Engineer: This site poses a mixed chemical problem. Oily side chains, several of them aromatic, sit among arginines, aspartates and glutamates, so a binder has to cover the greasy parts without leaving a charge poorly matched. The target is the Phage-Barnase-EndoU-ColicinE5/D-RelE like nuclease 2 domain-containing protein from Candidatus Bathyarchaeota archaeon, and the binder is an antibody Fv. Numbering runs sequentially along each chain shown.
Target sequence: MEGCDEFTVSDNVVKHVFKRHRDWVNMIGLRSVEDVKTFMMDVLKRPDEVYRDNFNGNIRYFLRRISDDYWLCVITVGSEARTAYLINQKKYSRYRVARWL
Starting design: VH: EVQLQESGPSLVKPSQTLSLTCSVTGDSVTYLQRSWIRKFPGNKLEYMGYIINNGNTYYHPSLKSRISITRDTSKNQYYLQLNSVTTEDTATYYCARVGLGYWGQGTSVTVSS VL: DIVLTQSPATLSVTPGDSVSLSCRASQSVSTDLHWYQQKSHESPRLLIKYASTLLSGIPSRFSGSGSGTDFTLSINSVETEDFGMYFCQQDKEKPLTFGGGTKLEIK

Co-folded model of the target and the binder:
């Protein structure tokens, strides 16, 4: 809640997400690079679920449930966000069993 | 703190339209799925439908011909409209957020002549 | 539609007893099965998501198990605050459906 963790969401990462993941960006109504940055920061600050990668403990998955069908997943290495994408419920369920701690 | 609060009439006559409002505080009504659920006498729960970020909706098939879920982003509210009600629509109506971890207090609606 | 059948319909117990509530699905829901508590004159409260994951702030005497079609909610040493209705709910397939509920009441 009052977290001591600081996260970095660089402009390059936000631009990458905005350009390469237009399907979910449009689906959740984000209209600008700044909207994407604000939403990614919100997920990092107030996630619904957080997991660590089973193989690399420096990788964390910050999840926000968007709808019954989709989650937004922000990936960090250390304190740096590296990407964000939607995962559907089938992929979420698979990851909970096989990939996350 | 996220809160949801239902409001609307407690009594509606058969054949009329039931209109309910969910007022949302603590987060944005447009970013996360917003749902309507009702509980009938006898404790049966029905998931009526929802509205998502981009305005698309899902409705329970048995209600599809008479239900509408809409929202007003400037008021941070979303709405249930149920047309042509009968006494079988008597229930407690709840608004809820995706994942159903946040529910309103519920509002009791009786449909009777 | 996926039908969820909860049993027993009513469970009468003395505080301190341990109990198990059953939810059976008409077809596999994998682990997409969630448990809610509803006390008198309150809204439903999510207790357990995805069959076995306890929500933050829920007492550890609650636990869930199962996958596929058979699911169990367990309460170890029931407290007086636990009496009320318990519902299971699936979100594997639309329409999303709830079980008929189990009433946990004082003996």
């Amino acid at each position: 809640m009052e977290g001591c963790d600081e996260f970095t969401v660089s402009d390059n990462v936000v631009k990458h997400v905005f350009k390469r993941h237009r399907d979910w960006v449009n689906m959740i109504g984000l209209r600008s690079v700044e909207d994407v940055k604000t939403f990614m920061m919100d997920v990092l600050k107030r996630p619904d679920e957080v997991y660590r990668d089973n193989f690399n403990g420096n990788i964390r998955y910050f999840l926000r449930r968007i709808s019954d069908d989709y989650w937004l997943c922000v990936i960090t290495v250390g304190s740096e966000a590296r990407t964000a994408y939607l995962i559907n419920q089938k992929k979420y369920s698979r990851y909970r069993v096989a990939r996350w701690l | 703190e996220v809160q949801l609060q239902e409001s609307g009439p407690s009594l509606v006559k058969p054949s009329q339209t039931l209109s309910l409002t969910c007022s949302v505080t603590g987060d944005s009504v447009t970013y996360l799925q917003r749902s309507w659920i009702r509980k009938f006498p006898g404790n049966k729960l029905e998931y009526m439908g929802y509205i998502i970020n981009n305005g698309n909706t899902y409705y329970h098939p048995s209600l599809k011909s008479r239900i509408s879920i809409t929202r007003d982003t400037s008021k941070n509210q979303y709405y249930l409209q149920l047309n042509s009600v009968t006494t079988e629509d008597t229930a407690t109506y709840y608004c809820a957020r995706v994942g159903l971890g946040y529910w309103g207090q519920g509002t009791s609606v009786t449909v009777s002549s | 539609d996926i039908v969820l059948t909860q049993s027993p319909a009513t469970l009468s117990v003395t505080p301190g007893d341990s109990v198990s509530l059953s939810c059976r699905a008409s077809q596999s829901v994998s682990t997409d099965l969630h448990w809610y508590q509803q006390k008198s004159h309150e809204s439903p409260r999510l207790l357990i998501k995805y069959a076995s994951t306890l929500l933050s702030g829920i007492p550890s005497r609650f636990s869930g198990s199962g996958s596929g079609t058979d699911f169990t909610l367990s309460i170890n040493s029931v407290e007086t605050e636990d009496f009320g209705m318990y519902f299971c709910q699936q979100d594997k397939e639309k329409p999303l459906t709830f079980g008929g509920g189990t009433k946990l009441e004082i003996k």

Analyst: On the target, M27, I28, L30, F39, I66, W71 and Y92 supply nonpolar surface, R64, R65 and R96 carry positive charge, and D48, E49 and D68 carry negative charge. Every structure and every change in binding here is computed, taken from how a structure prediction model rates each variant's interface, and none is measured. Whether any of these designs really binds is unknown.

Engineer: The first round is heavy-chain L32Y. L32 sits in CDR-H1 and packs against the target's R64 and I66. Imagine a version of the starting design that differs only by this mutation. How would its affinity for the target compare?

Analyst: Higher affinity than the reference, by prediction, so Y32 is carried forward. It keeps R64 and I66, adds packing on F39 and R65, and hydrogen-bonds to R64. The likely reason is that tyrosine offers both an aromatic ring and a polar hydroxyl where oily and charged residues meet.

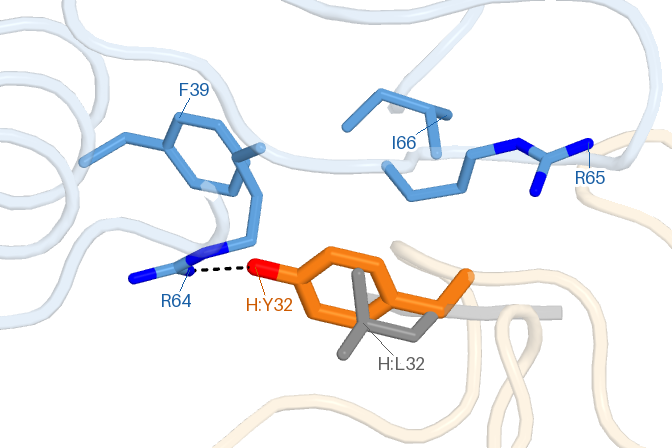
Heavy-chain L32Y with the old side chain in gray, the new one in orange, and target residues F39, R64, R65 and I66 in blue. Only one of the repeated predictions is pictured each time, with dashes for its possible hydrogen bonds; the text follows the consensus of the predictions, so the two can differ.

Engineer: Next is heavy-chain I52F, in CDR-H2. I52 has no lasting contact with the target. Could this mutation boost binding?

Analyst: No, the model predicts weaker binding, and by a large margin, so the best design so far keeps I52. The model finds no pose for F52 that it trusts, which leaves no new contacts to read. With I52 touching so little, the contacts don't explain the size of the fall.

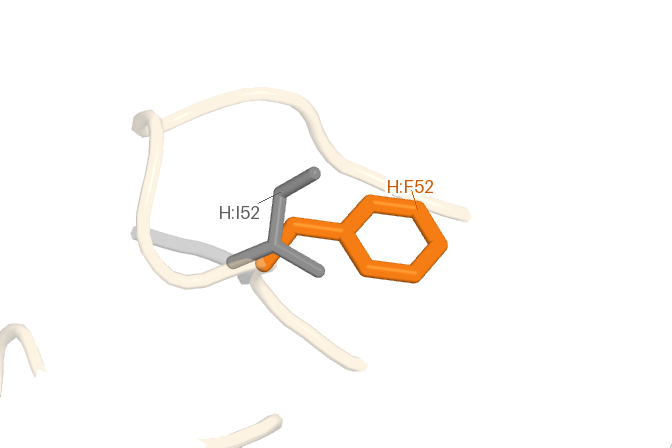
Heavy-chain I52F laid onto the earlier design's pose, with no target residue close enough to be drawn.

Engineer: This round has three mutations: heavy-chain I52F again, with light-chain T53I in CDR-L2 and L96K in CDR-L3. I52 and T53 hold no steady contact, and L96 only grazes the target's D68. Do they leave the predicted affinity intact?

Analyst: No, affinity is predicted to increase, and all three are carried forward. K96 forms a salt bridge with D68, while F52 and I53 still lack steady contacts. Opposite charges meeting at D68 may well help, but the three arrive together, so none earns sole credit. What is clear is that I52F fares differently in different company.

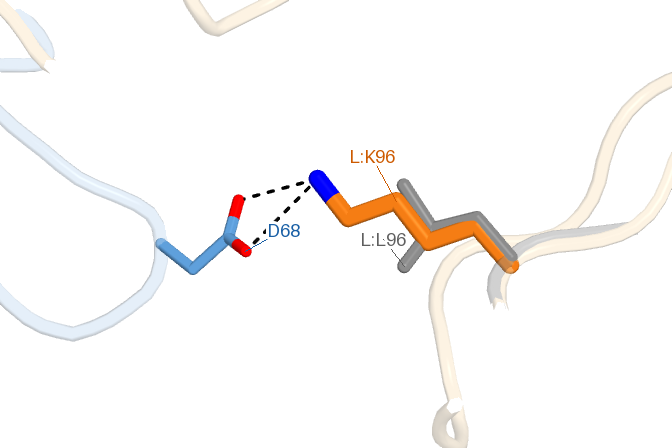
Light-chain L96K beside target residue D68.

Engineer: Now heavy-chain T30A, in CDR-H1. The side chain of T30 hydrogen-bonds to the backbone of the target's I28. How would binding shift if the binder took on this mutation?

Analyst: It would probably strengthen, according to the prediction, so A30 joins the best design so far. A30 merely brushes I28, and the hydrogen bond is gone. The contacts alone don't explain a gain; perhaps a smaller side chain simply fits better here.

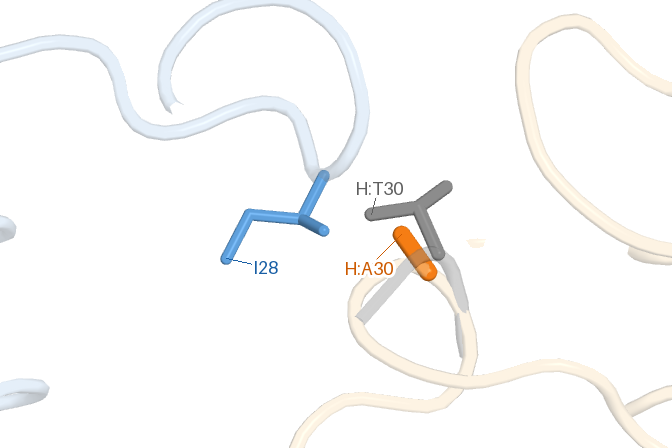
Heavy-chain T30A beside target residue I28.

Engineer: Four mutations this time: heavy-chain Y31T, Y32L and R97G, with light-chain D91G. Y31 packs on I28, L30 and F39. Y32 packs on F39, R64 and I66 and hydrogen-bonds to R64. R97, in CDR-H3, lies near the like-charged R64, and D91, in CDR-L3, near the like-charged D68. Does the set favour binding or disfavour it?

Analyst: It disfavours binding, heavily, according to the model, and the best design so far stands. T31 keeps only F39, L32 keeps only I66, and neither glycine has a steady contact. Heavy-chain D27 gains a salt bridge with R64, and N53 reaches I28, without rescuing the design. Lost aromatic surface is a plausible cause, though the four changes can't be separated.

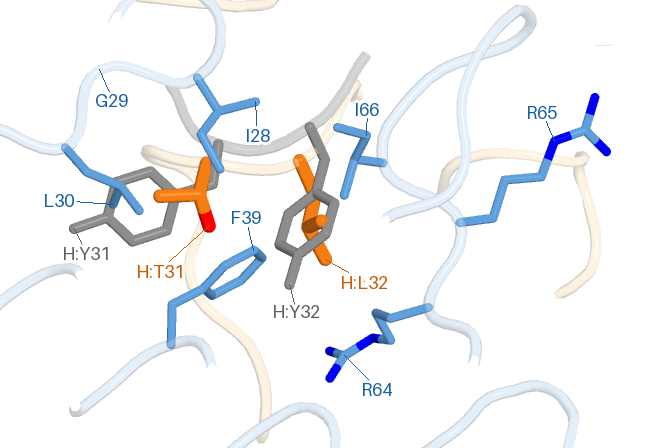
Heavy-chain Y32L and Y31T near target residues I28, L30, F39, R64, R65 and I66.

Engineer: Next come heavy-chain Y32K and V98T with light-chain Y50L and I53V. Y32 has the contacts just described. V98, in CDR-H3, packs on R65, I66 and S67. Y50, in CDR-L2, packs on W71, Y92 and R96 and hydrogen-bonds to R65 and Q89, while I53 packs on R96. Against the best design so far, how would the affinity of this version compare?

Analyst: Much lower affinity than the reference is predicted, and nothing is carried forward. The model has no dependable placement for any of the four new side chains. Y32K would bring positive charge towards R64, which may contribute, but the round can't isolate it.

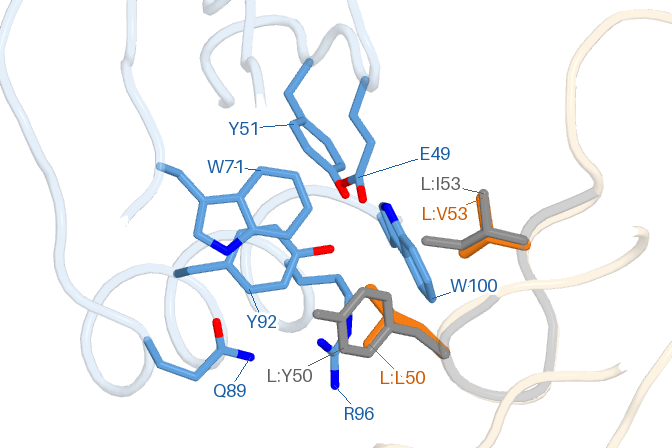
Light-chain Y50L and I53V, laid onto the earlier design's pose, near target residues W71, Q89, Y92 and R96.

Engineer: This round stays in the light chain: D32N in CDR-L1, Y50F and L55A in CDR-L2, and E93Q in CDR-L3. D32 just reaches Q89, Y50 has the packing and hydrogen bonds already listed, and L55 and E93 have no steady contact. Could the four together boost binding?

Analyst: Yes, the model predicts a boost, and all four are carried forward. F50 packs on R65, W71 and Y92 but gives up the hydrogen bonds to R65 and Q89. N32 still just reaches Q89, A55 and Q93 touch nothing steadily, and light-chain T31 loses a hydrogen bond to R96. Phenylalanine keeps an aromatic ring against W71 and Y92, which may be what matters at position 50, but the source of the gain stays open.

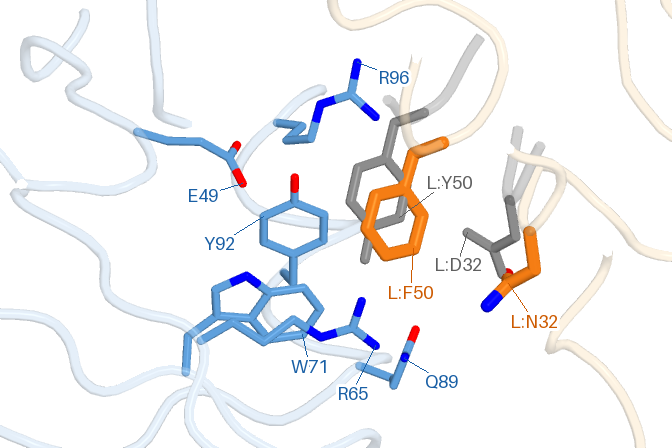
Light-chain Y50F and D32N near target residues R65, W71, Q89, Y92 and R96.

Engineer: Back to CDR-H1 with heavy-chain A30L. A30 only brushes I28. Does this mutation leave the modelled affinity intact?

Analyst: No, affinity drops sharply in the prediction, so A30 stays. L30 does pack on I28, and so does N53, but F52 loses its own contact with I28. Leucine's bulk may disturb its neighbours, which would fit the earlier gain from threonine to the smaller alanine.

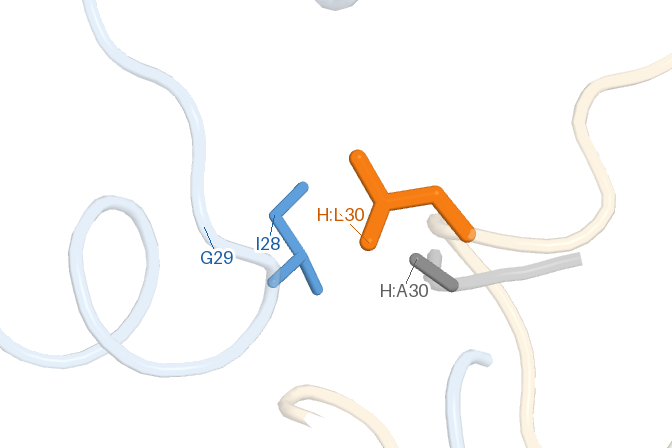
Heavy-chain A30L near target residues I28 and G29.

Engineer: Four more: heavy-chain Q33H, N53L and V98H, with light-chain N32L. Q33 pairs backbone to backbone with I66, packs on S67 and D68, and its side chain hydrogen-bonds to both the backbone and the side chain of D68. N53 packs on M27, V98 on R65, I66 and S67, and N32 just reaches Q89. How would binding shift?

Analyst: It is predicted to weaken, and greatly, so the best design so far is unchanged. None of the new side chains gets a reliable position. Disturbing Q33's polar contacts with D68 is one possible cause among four.

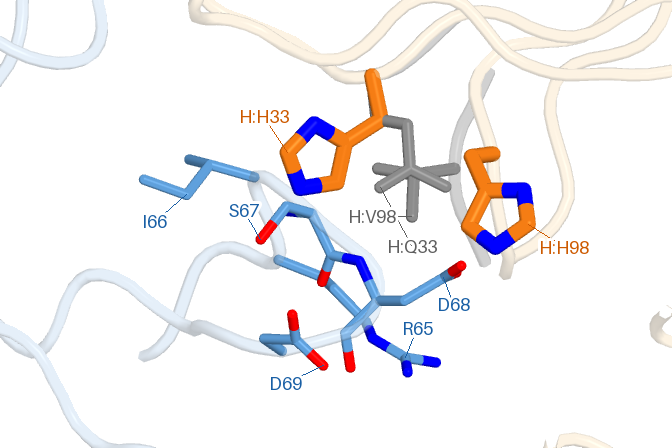
Heavy-chain Q33H and V98H, laid onto the earlier design's pose, near target residues R65, I66, S67, D68 and D69.

Engineer: A single mutation now, heavy-chain Y32D. Y32 packs on F39, R64 and I66 and hydrogen-bonds to R64. Does the change favour binding or disfavour it?

Analyst: It disfavours binding, the model suggests, by a clear margin, and Y32 stays. D32 packs only on I66. Although its charge is opposite to that of R64, no contact between them is predicted. The likely cost is the aromatic ring that covered F39.

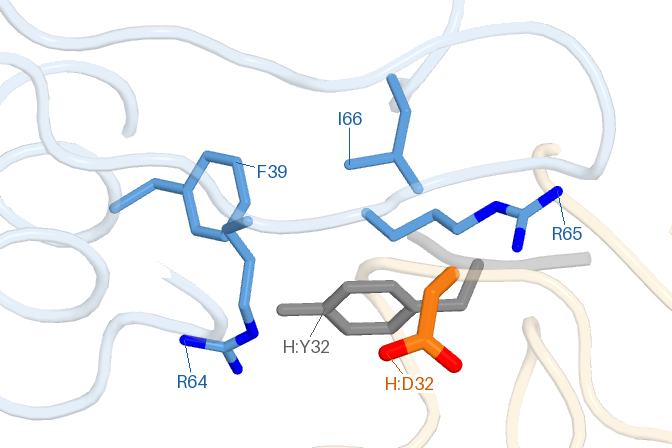
Heavy-chain Y32D near target residues F39, R64, R65 and I66.

Engineer: Next, heavy-chain Y50H and F52W in CDR-H2, with V98G in CDR-H3. Y50 lightly touches D68, F52 now packs on M27, I28, I66 and S67, and V98 packs on R65, I66 and S67. Imagine the best design so far with only these three changes. How would its affinity compare?

Analyst: Far lower affinity than the reference is predicted, and none is kept. The model can't place the new residues with any assurance. Glycine removes V98's nonpolar side chain, a believable loss, but the larger tryptophan and the histidine change at the same time.

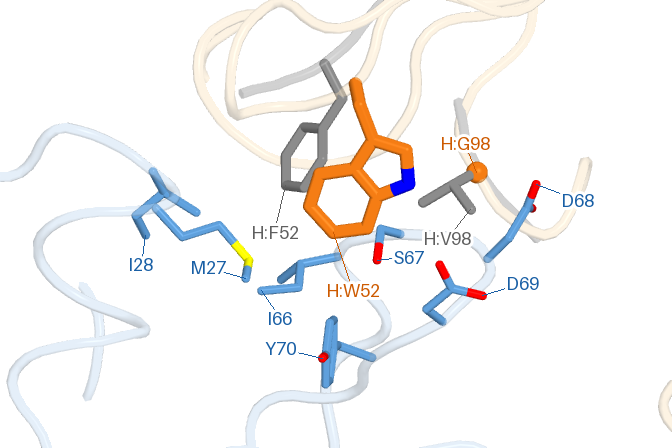
Heavy-chain F52W and V98G, laid onto the earlier design's pose, near target residues M27, I28, I66, S67 and D68.

Engineer: Heavy-chain Y32L comes up alone this round. Y32 still has F39, R64 and I66, plus the hydrogen bond to R64. Could leucine boost binding?

Analyst: No, weaker binding is predicted, by a plain margin, so tyrosine stays. L32 packs on R64 and I66 but loses F39 and the hydrogen bond. N53 gains I28, while light-chain D91 loses its salt bridge with R65. Leucine is oily enough for I66 but has neither ring nor hydroxyl, which probably explains the drop.

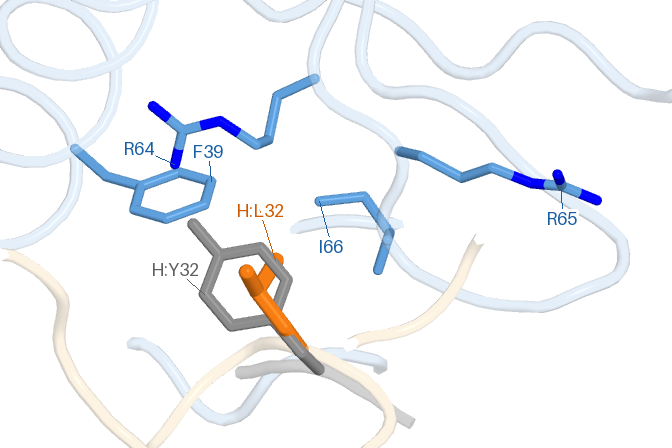
Heavy-chain Y32L near target residues F39, R64, R65 and I66.

Engineer: Now four heavy-chain mutations: A30L, Y31I and Q33K in CDR-H1, and G99Y in CDR-H3. A30 brushes I28, Y31 packs on I28, L30 and F39, Q33 holds I66, S67 and D68 as before, and G99 lightly touches R65. Is affinity left intact?

Analyst: No, affinity is expected to drop a long way, and the best design so far stands. No convincing pose emerges for the new residues. A30L was already harmful alone in the predictions, so it may account for part of this; the other three can't be judged separately.

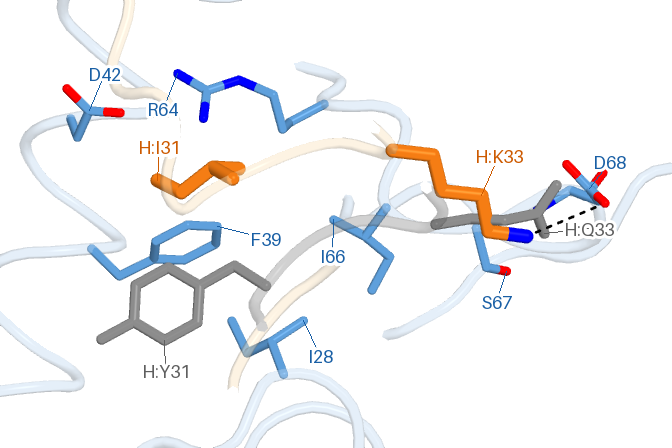
Heavy-chain Q33K and Y31I near target residues I28, F39, D42, R64, I66, S67 and D68.

Engineer: Heavy-chain Y31R and Y32M are next, with light-chain F50W and S52D. Y31 and Y32 have the contacts already given, F50 packs on R65, W71 and Y92, and S52 skims R96. How would binding shift?

Analyst: The model expects it to weaken, by a large margin, and nothing is carried forward. The predicted placement is again too uncertain to yield contacts. Y31R would set a positive charge against the oily I28, L30 and F39, a plausible fault, though not an isolated one.

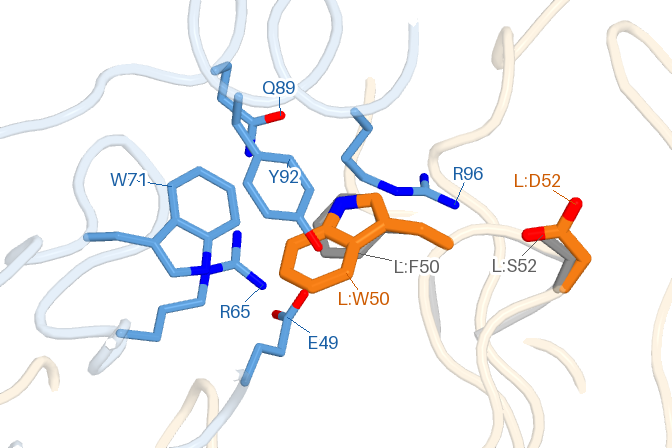
Light-chain F50W and S52D, laid onto the earlier design's pose, near target residues R65, W71, Q89, Y92 and R96.

Engineer: One mutation, heavy-chain Q33L. Q33 pairs with I66 through its backbone, and its side chain hydrogen-bonds to D68. Does leucine favour binding or disfavour it?

Analyst: It disfavours binding, strongly, in the model's view, so Q33 stays. L33 has no pose worth trusting. The likely reason is polarity: leucine's side chain can't form hydrogen bonds to D68.

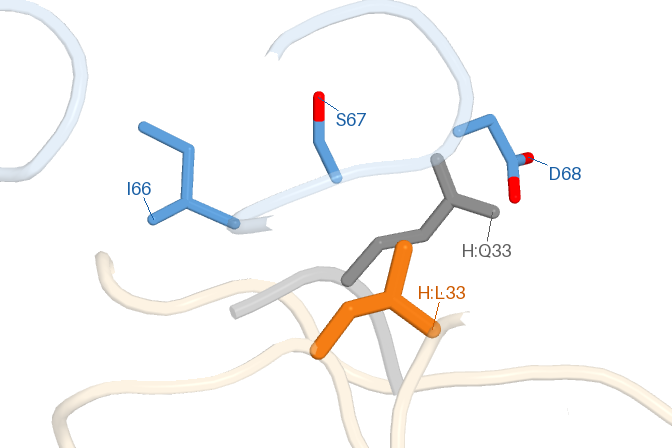
Heavy-chain Q33L near target residues I66, S67 and D68.

Engineer: Heavy-chain Y32V now, with Y32 still packing on F39, R64 and I66 and hydrogen-bonding to R64. How would this version's affinity compare with that of the best design so far?

Analyst: Lower affinity than the reference, by a clear predicted margin, so Y32 remains. V32 packs only on I66. Heavy-chain D27 forms a salt bridge with R64 but also sits near the like-charged D42, and F52 loses I28. Valine is probably too small, and lacks the ring, to cover F39.

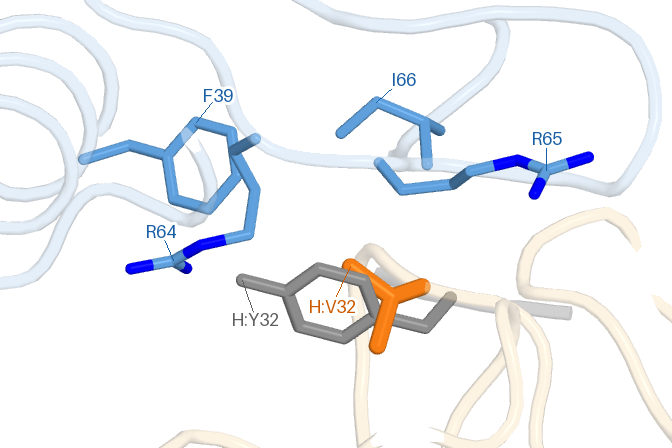
Heavy-chain Y32V near target residues F39, R64, R65 and I66.

Engineer: That completes the rounds. Which design comes out best?

Analyst: The one from the light-chain round with D32N, Y50F, L55A and E93Q, which also carries heavy-chain T30A, L32Y and I52F and light-chain T53I and L96K. It is predicted to bind far better than the starting design.
Final design: VH: EVQLQESGPSLVKPSQTLSLTCSVTGDSVAYYQRSWIRKFPGNKLEYMGYIFNNGNTYYHPSLKSRISITRDTSKNQYYLQLNSVTTEDTATYYCARVGLGYWGQGTSVTVSS VL: DIVLTQSPATLSVTPGDSVSLSCRASQSVSTNLHWYQQKSHESPRLLIKFASILASGIPSRFSGSGSGTDFTLSINSVETEDFGMYFCQQDKQKPKTFGGGTKLEIK

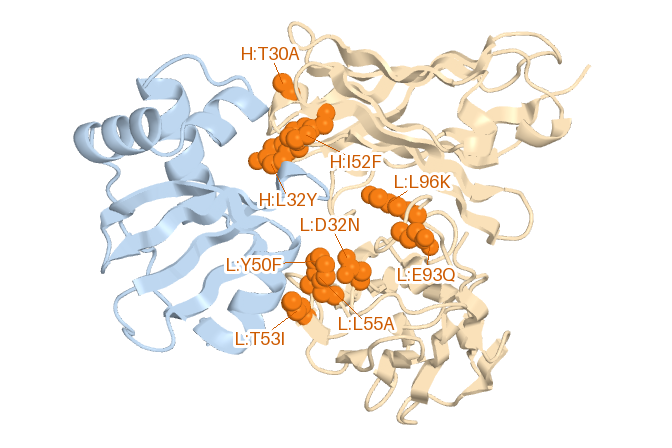
The whole final complex, with the target in pale blue, the binder in pale orange, and the side chains that differ from the start as orange spheres.

Engineer: So what does this target want from a binder?

Analyst: The predictions favor a heavy chain that covers the oily patch with aromatic rings and meets D68 with a polar group. The clearest lesson is at heavy-chain 32, where tyrosine, against F39, R64 and I66, beats leucine, valine and aspartate in single swaps. At 33, glutamine suits D68, and leucine alone is predicted to be very costly. At 30, small is best: alanine beats both threonine and leucine.

Other positions are less certain, because their changes came in groups. Y31 covers I28, L30 and F39, and V98 packs on R65, I66 and S67; every replacement tried at either sits in a losing set. F52 packs on M27, I28, I66 and S67 in the final design, yet the same mutation was predicted to hurt when first tried alone. On the light chain, an aromatic at 50 faces W71 and Y92; phenylalanine came in with a winning set, leucine and tryptophan with losing ones.

Charge pairing frames the site: light-chain K96 with D68, K49 with E49 and D91 with R65, and heavy-chain R97 with D48. The predictions advise against bulk at heavy-chain 30, an oily side chain at 33, and trading the tyrosine at 32 for something smaller or merely charged. They also counsel caution about changing several contact residues at once, since those sets mostly lost and rarely showed why.